Redesigning a minibinder against a Macrococcus sporulation protein

The target was a sporulation protein from Macrococcus: MFKNLLSSIGFDDVAVDTRINQQTYHPDDTIEGLIELKGNVNHIEYIEVQLIERTENQDDTSDFSTFDTVLNKVHLTPETGQDIHFQLDEKRDIQSIDNQFFIMTHVSISNSIDAYDEDEIFFSQS

The starting design was a helical minibinder of 75 residues: SRERDALLAEIARFMEAKYGSLDRDTLRAFAADDPERYRAYLARLARVFDRDDYELKALYYSFKLVYLEWLAARQ

Structure prediction before any mutation:
Amino acid sequence: MFKNLLSSIGFDDVAVDTRINQQTYHPDDTIEGLIELKGNVNHIEYIEVQLIERTENQDDTSDFSTFDTVLNKVHLTPETGQDIHFQLDEKRDIQSIDNQFFIMTHVSISNSIDAYDEDEIFFSQS
Amino acid sequence: SRERDALLAEIARFMEAKYGSLDRDTLRAFAADDPERYRAYLARLARVFDRDDYELKALYYSFKLVYLEWLAARQ
């Protein structure tokens, strides 16, 4: 049995699972998906979905070997009892299609640590 | 796993004892107060990361993103 080890100190036990409609896109495609939420959703403030380009950090003094650039984002209002549809349809300025790309779902929760889901996607010009 | 459970329990005990709770604001306080220990916990979370583990995801990304926020503020 797996118990929620964080619940005693303010973790609201929200689980987020984002499902993206394709794994590979052309650079200017609309990206669509659905967000499933489970658990105590009553304290959710907002949901934000970001398209992220992740690049190697060439700076030896950095604490991280990569860094993230936000290419698109949408702000969403939580809905009780239903999956939440989203679209990322704005023009984006991709640095290189050979980098790594992710869809990051951020669920902001009052008086708790937030919930997150990250899904890798790819771009191709063929 | 034993390693994952031990780490989460250690972080929970530490945060409760030192900051009274675990949320965005107490993580911000922790990062500013003791960034070396903060980075050590972040590195340990990264090593046990599992995308199917909702508690681990929540804690890892919360630690990472608060730390990046702190770094940006120091620029």

The site combined hydrophobic side chains, including target L6, I9, F11, F64 and I113, with acidic ones such as target E45, D114 and D117. In the starting model, the binder's fourth helix supplied most of the contacts, joined by its other helices and the loop following the first. All structures and effects described here were computed, and none was measured.

The first round put a phenylalanine in the third helix, and with L42F the predicted affinity rose. Both side chains rested against target F64, so the ring may simply have made a better partner for that aromatic residue. Binder L22 and L59 also picked up contact with target F11. This variant became the current lead.

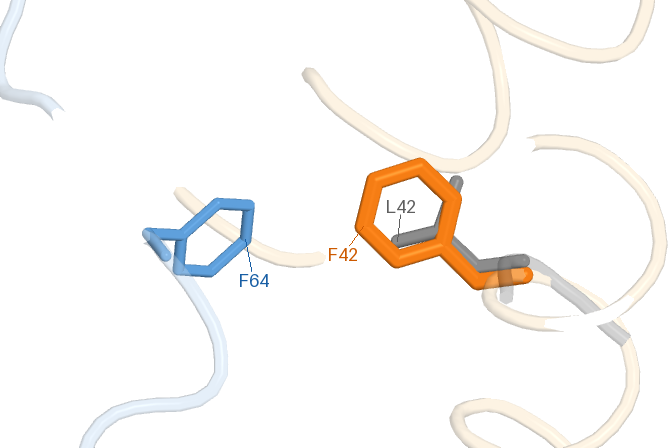
L42F beside target F64, with the old side chain in gray, the new one in orange and the target in blue. Only one of the repeated predictions is pictured each time, with dashes for its possible hydrogen bonds; the text goes by what most predictions agree on, which may be fewer bonds.

The L59I variant, altered in the fourth helix, was modelled as a worse binder than the current lead. Leucine had lain against target F11 and I113, whereas isoleucine met target L6 instead. Branching closer to the backbone probably fitted this hydrophobic patch less well, and the leucine stayed.

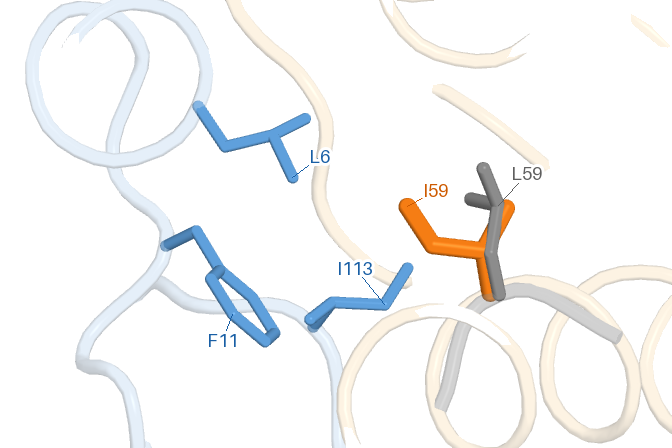
L59I with target L6, F11 and I113.

R4W and L8Y, made together in the first helix, greatly weakened predicted binding and were dropped. Binder R4 had only grazed target F2, and tryptophan found no stable partner. At position 8, tyrosine exchanged leucine's contact with target F2 for one with target L6. The added bulk may have been hard to accommodate, though neither replacement could be blamed individually.

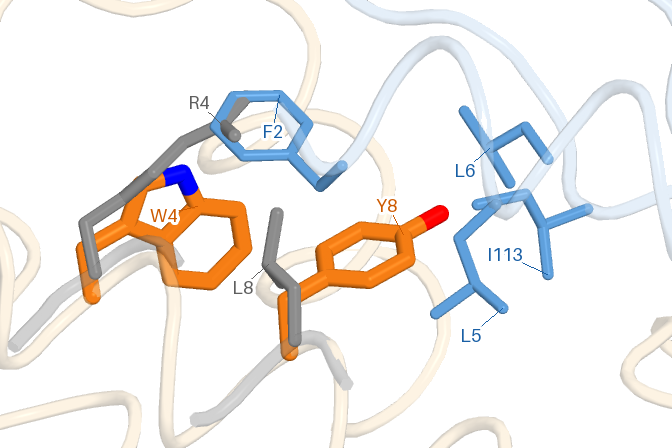
R4W and L8Y with target F2, L5, L6 and I113.

The next variant, carrying F42L and L65R, was predicted to bind less strongly than the current lead. In the fourth helix, arginine traded leucine's packing against target Y116 for a hydrogen bond to target H106. Position 42 still touched target F64, but undoing the first round's replacement could plausibly account for the loss, leaving the arginine's effect uncertain. Neither was kept.

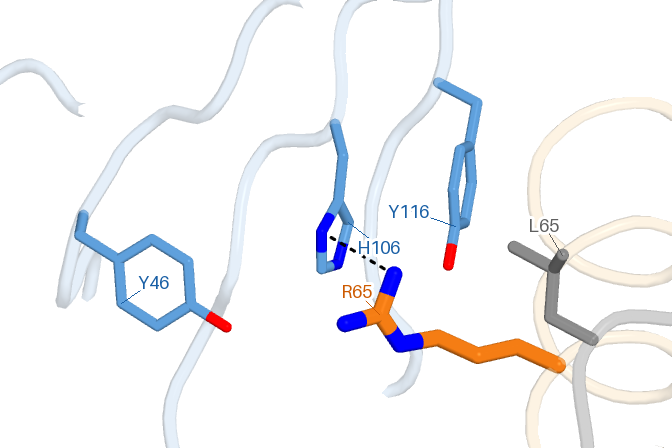
L65R with target Y46, H106 and Y116.

With R24Y, in the second helix, the computed affinity fell sharply. Arginine had formed salt bridges with target E45 and D114 and a hydrogen bond to target S108. The variant could not be placed reliably, so the tyrosine's contacts were unknown, but removing a positive charge from this acidic patch was a likely cause. The current lead stood.

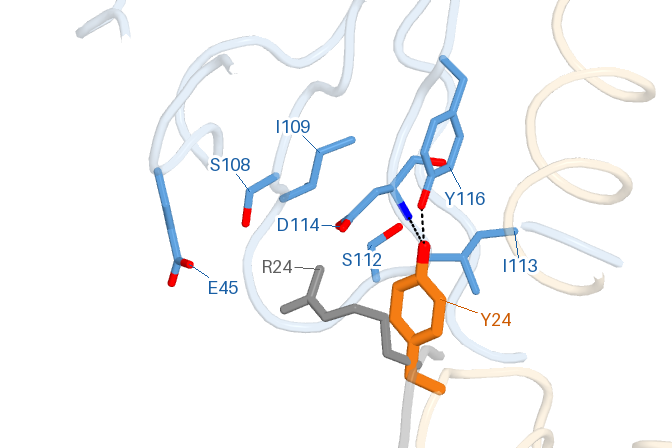
R24Y with target residues including E45, S108 and D114.

The S62D variant, changed in the fourth helix, looked like a far worse binder in the prediction and was set aside. Serine had sat against target I113. Aspartate kept that contact and added hydrogen bonds to target Y116 and the backbone of target D114, but it also brought its charge close to the D114 carboxylate. Repulsion, along with the cost of stripping water from an acid, probably outweighed the new bonds.

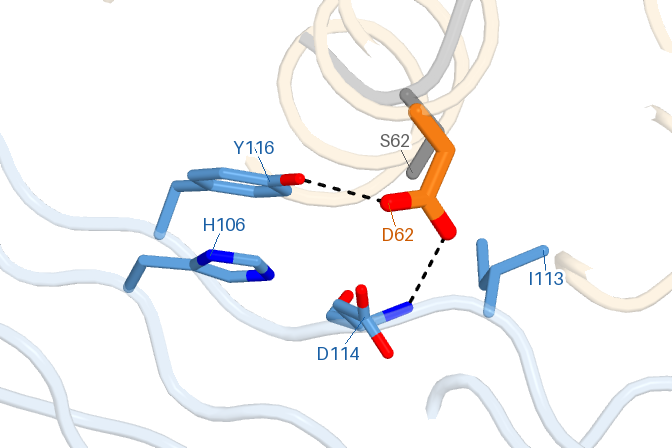
S62D with target H106, I113, D114 and Y116.

Combining R13Q in the first helix with L22E in the following loop severely weakened predicted binding, and neither went forward. Binder R13 had only brushed target L5, while binder L22 had nestled among target I9, F11 and I113. No dependable arrangement of the new complex emerged. A charge in that hydrophobic cluster was the more obvious suspect, although L22E was never tried alone.

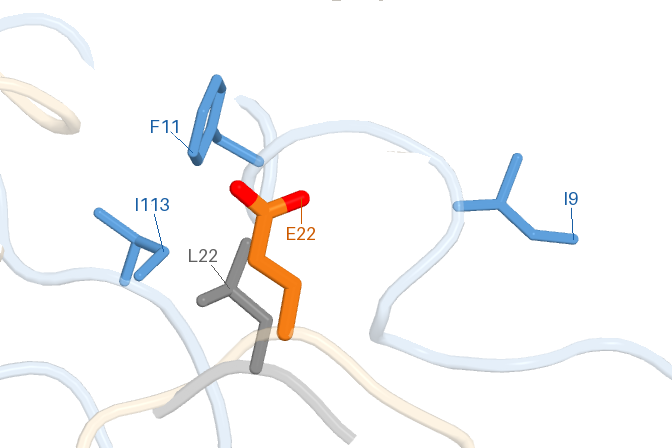
L22E with target I9, F11 and I113.

The Y54F variant, modified in the fourth helix, seemed in the model to bind less strongly than the current lead and was not retained. Either ring lay against target A15, so the local contacts did not explain why losing the hydroxyl mattered. Farther off, binder L22 and L59 lost touch with target F11.

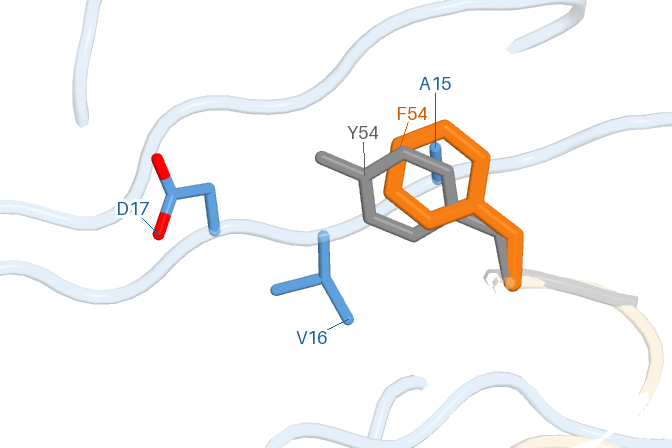
Y54F with target A15, V16 and D17.

With Y54R and its neighbour E55I, the predicted affinity rose. Arginine preserved the contact with target A15, despite lying near the like charge of target K3. Glutamate at position 55 had touched target F11, and isoleucine reached target K3 and L6 as well. A nonpolar side chain plausibly suited that surface better, but the gain belonged to the pair, and both joined F42 in the current lead.

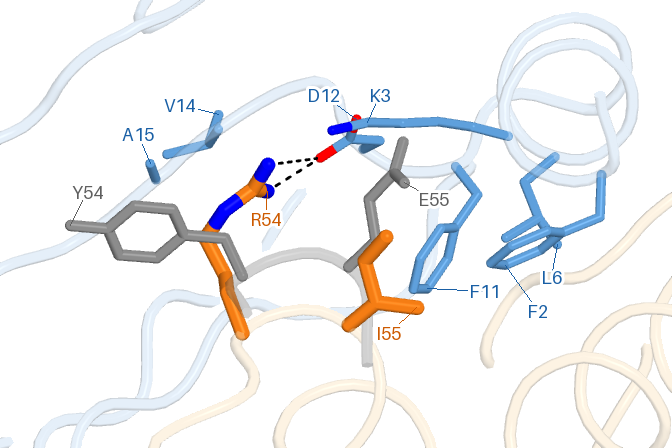
Y54R and E55I with target residues including K3, L6, F11 and A15.

The variant with K64R and L68R, farther along the fourth helix, was modelled as neither better nor worse than the current lead. Both positions still leaned on target F64, and position 64 kept its salt bridge to target D68. A new hydrogen bond from binder R64 to the backbone of target T66 brought no evident net benefit, and the pair was left behind.

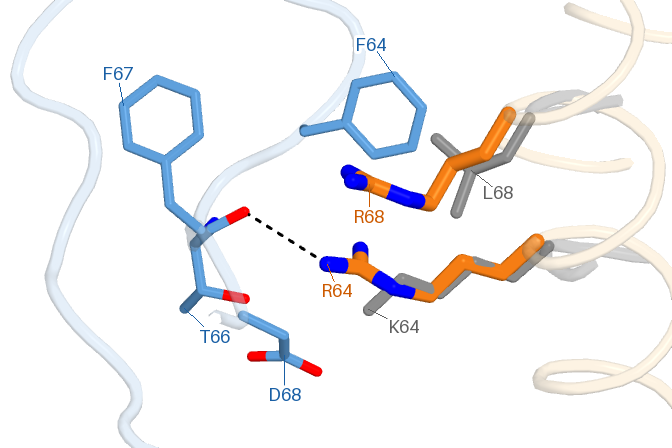
K64R and L68R with target F64, T66, F67 and D68.

R24H weakened predicted binding. Histidine hydrogen-bonded to target D114, but lost arginine's salt bridges to target E45 and D114 and its hydrogen bonds to target S108 and the I109 backbone. As with tyrosine, a largely neutral ring appeared to be a poor substitute for a flexible cation, and the current lead was unchanged.

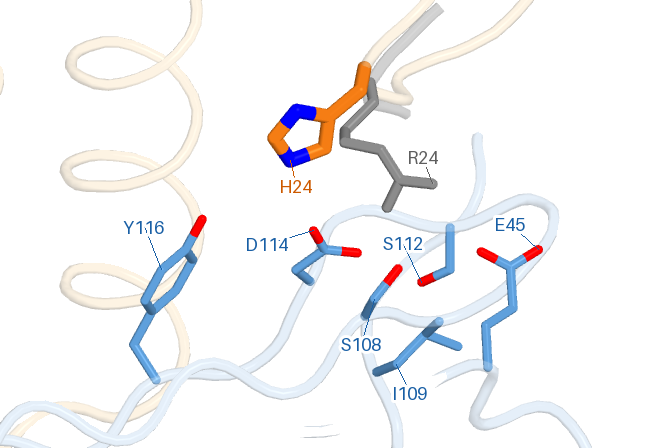
R24H with target residues including E45, S108, I109 and D114.

The variant pairing R51K with A58S was expected to bind less strongly than the current lead. In the loop before the fourth helix, binder R51 had formed a salt bridge with target E118, which lysine scarcely reached. Within the helix, serine gave up alanine's packing on target F11 for a hydrogen bond to the backbone of target D114. Either loss could have mattered, and both replacements were discarded.

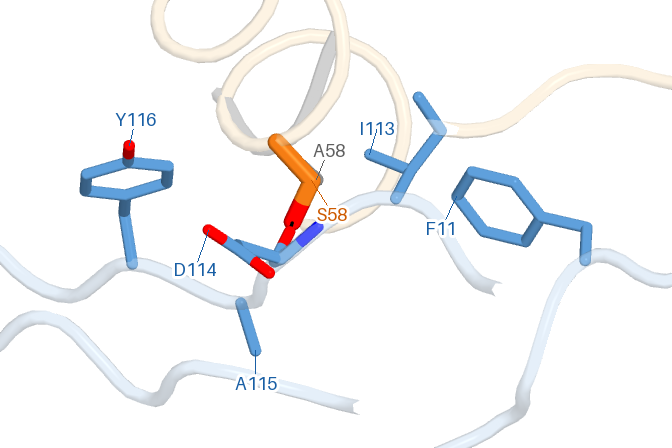
A58S with target residues including F11, I113 and D114.

With A9T, in the first helix, the computed affinity stayed about where it was. Alanine had made glancing contact with target F2 and L5. Threonine settled against target F2, while binder E16 lost contact with target I9, perhaps an even trade. The current lead kept its alanine.

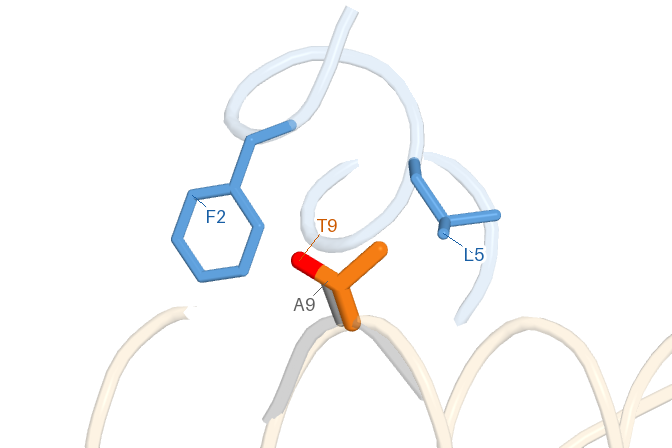
A9T with target F2 and L5.

The variant carrying D5G and S21D looked like a worse binder in the prediction and was not adopted. Binder D5, in the first helix, and S21, in the next loop, had only skimmed target F2 and I9 respectively, and neither new residue held a steady contact. Such faint contacts explained little, though glycine may have destabilized the helix.

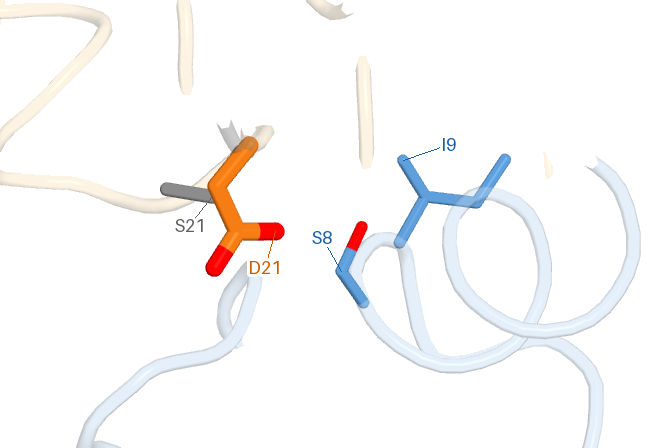
S21D with target S8 and I9.

R54N weakened modelled binding. The binder's arginine had rested on target A15, whereas the shorter asparagine hardly reached target A15 and V16, so arginine stayed. Lost packing may have contributed, but the earlier phenylalanine result suggested that touching target A15 was not the whole story at this position.

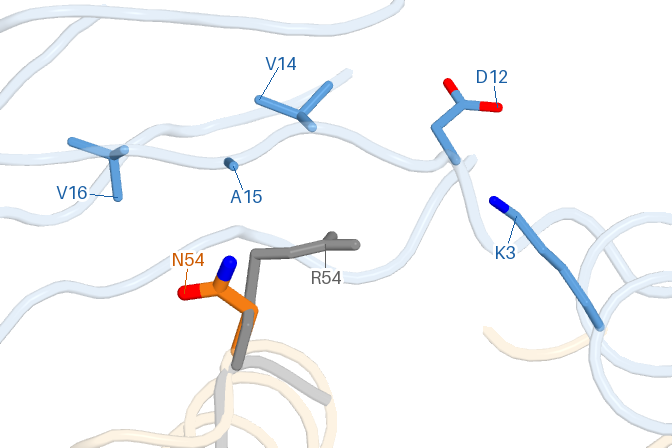
R54N with target residues including K3, A15 and V16.

The R24K variant was predicted to bind more strongly than the current lead and took its place. Lysine kept the salt bridge to target D114 and the hydrogen bond to the backbone of target I109, while giving up target E45 and S108. Its own backbone now hydrogen-bonded to that of target S112. Elsewhere, binder S62 gained a hydrogen bond to the target D114 backbone, and binder R51 a salt bridge to target E120. The smaller cation may have let the binder settle better against this target loop.

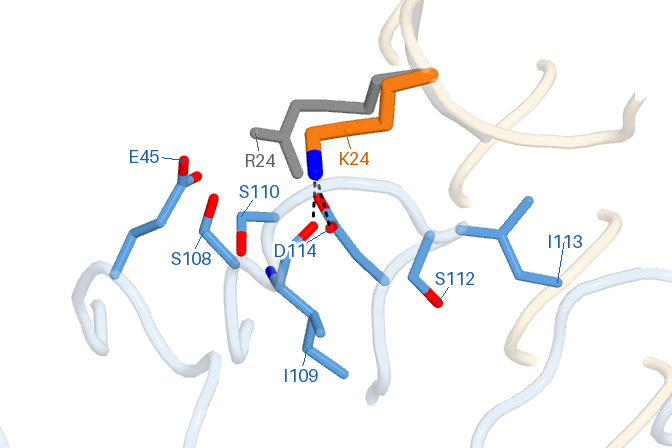
R24K with target residues including E45, S108, I109, S112 and D114.

The best design overall carried R24K, L42F, Y54R and E55I. It was predicted to bind far better than the starting design, and its interface was modelled with confidence.

Its sequence was: SRERDALLAEIARFMEAKYGSLDKDTLRAFAADDPERYRAYFARLARVFDRDDRILKALYYSFKLVYLEWLAARQ

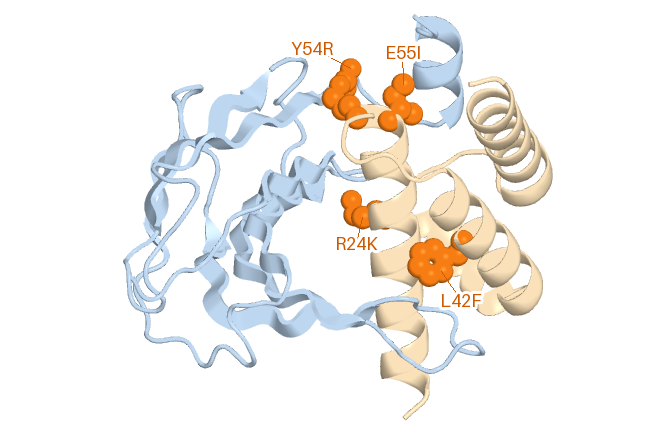
The whole final complex, with the target in pale blue, the binder in pale orange and side chains that differ from the start as orange spheres.

Taken together, the predictions favored a binder that met the target's hydrophobic patches with well-fitting nonpolar side chains. Binder L22, I55, A58 and L59 covered the surface formed by target L6, I9, F11 and I113, with leucine preferred to isoleucine at 59. Target F64 was best served by an aromatic ring at binder position 42, supported by binder Y67, L68 and L71. The target's acids called for flexible cations, most clearly at binder position 24, where lysine facing target D114 did best. In the final model, binder R39, R51, R54, K57 and K64 likewise paired with target D63, E120, D13, D117 and D68, respectively.

The predictions argued against neutral rings at binder position 24, asparagine at 54, and an acid in place of the small serine at 62. Less certainly, because these came in pairs, they also disfavored a charge at 22 and bulky aromatics at 4 and 8. Extra hydrogen bonds alone did not reliably improve predicted binding, and the favored designs kept both hydrophobic packing and complementary charge.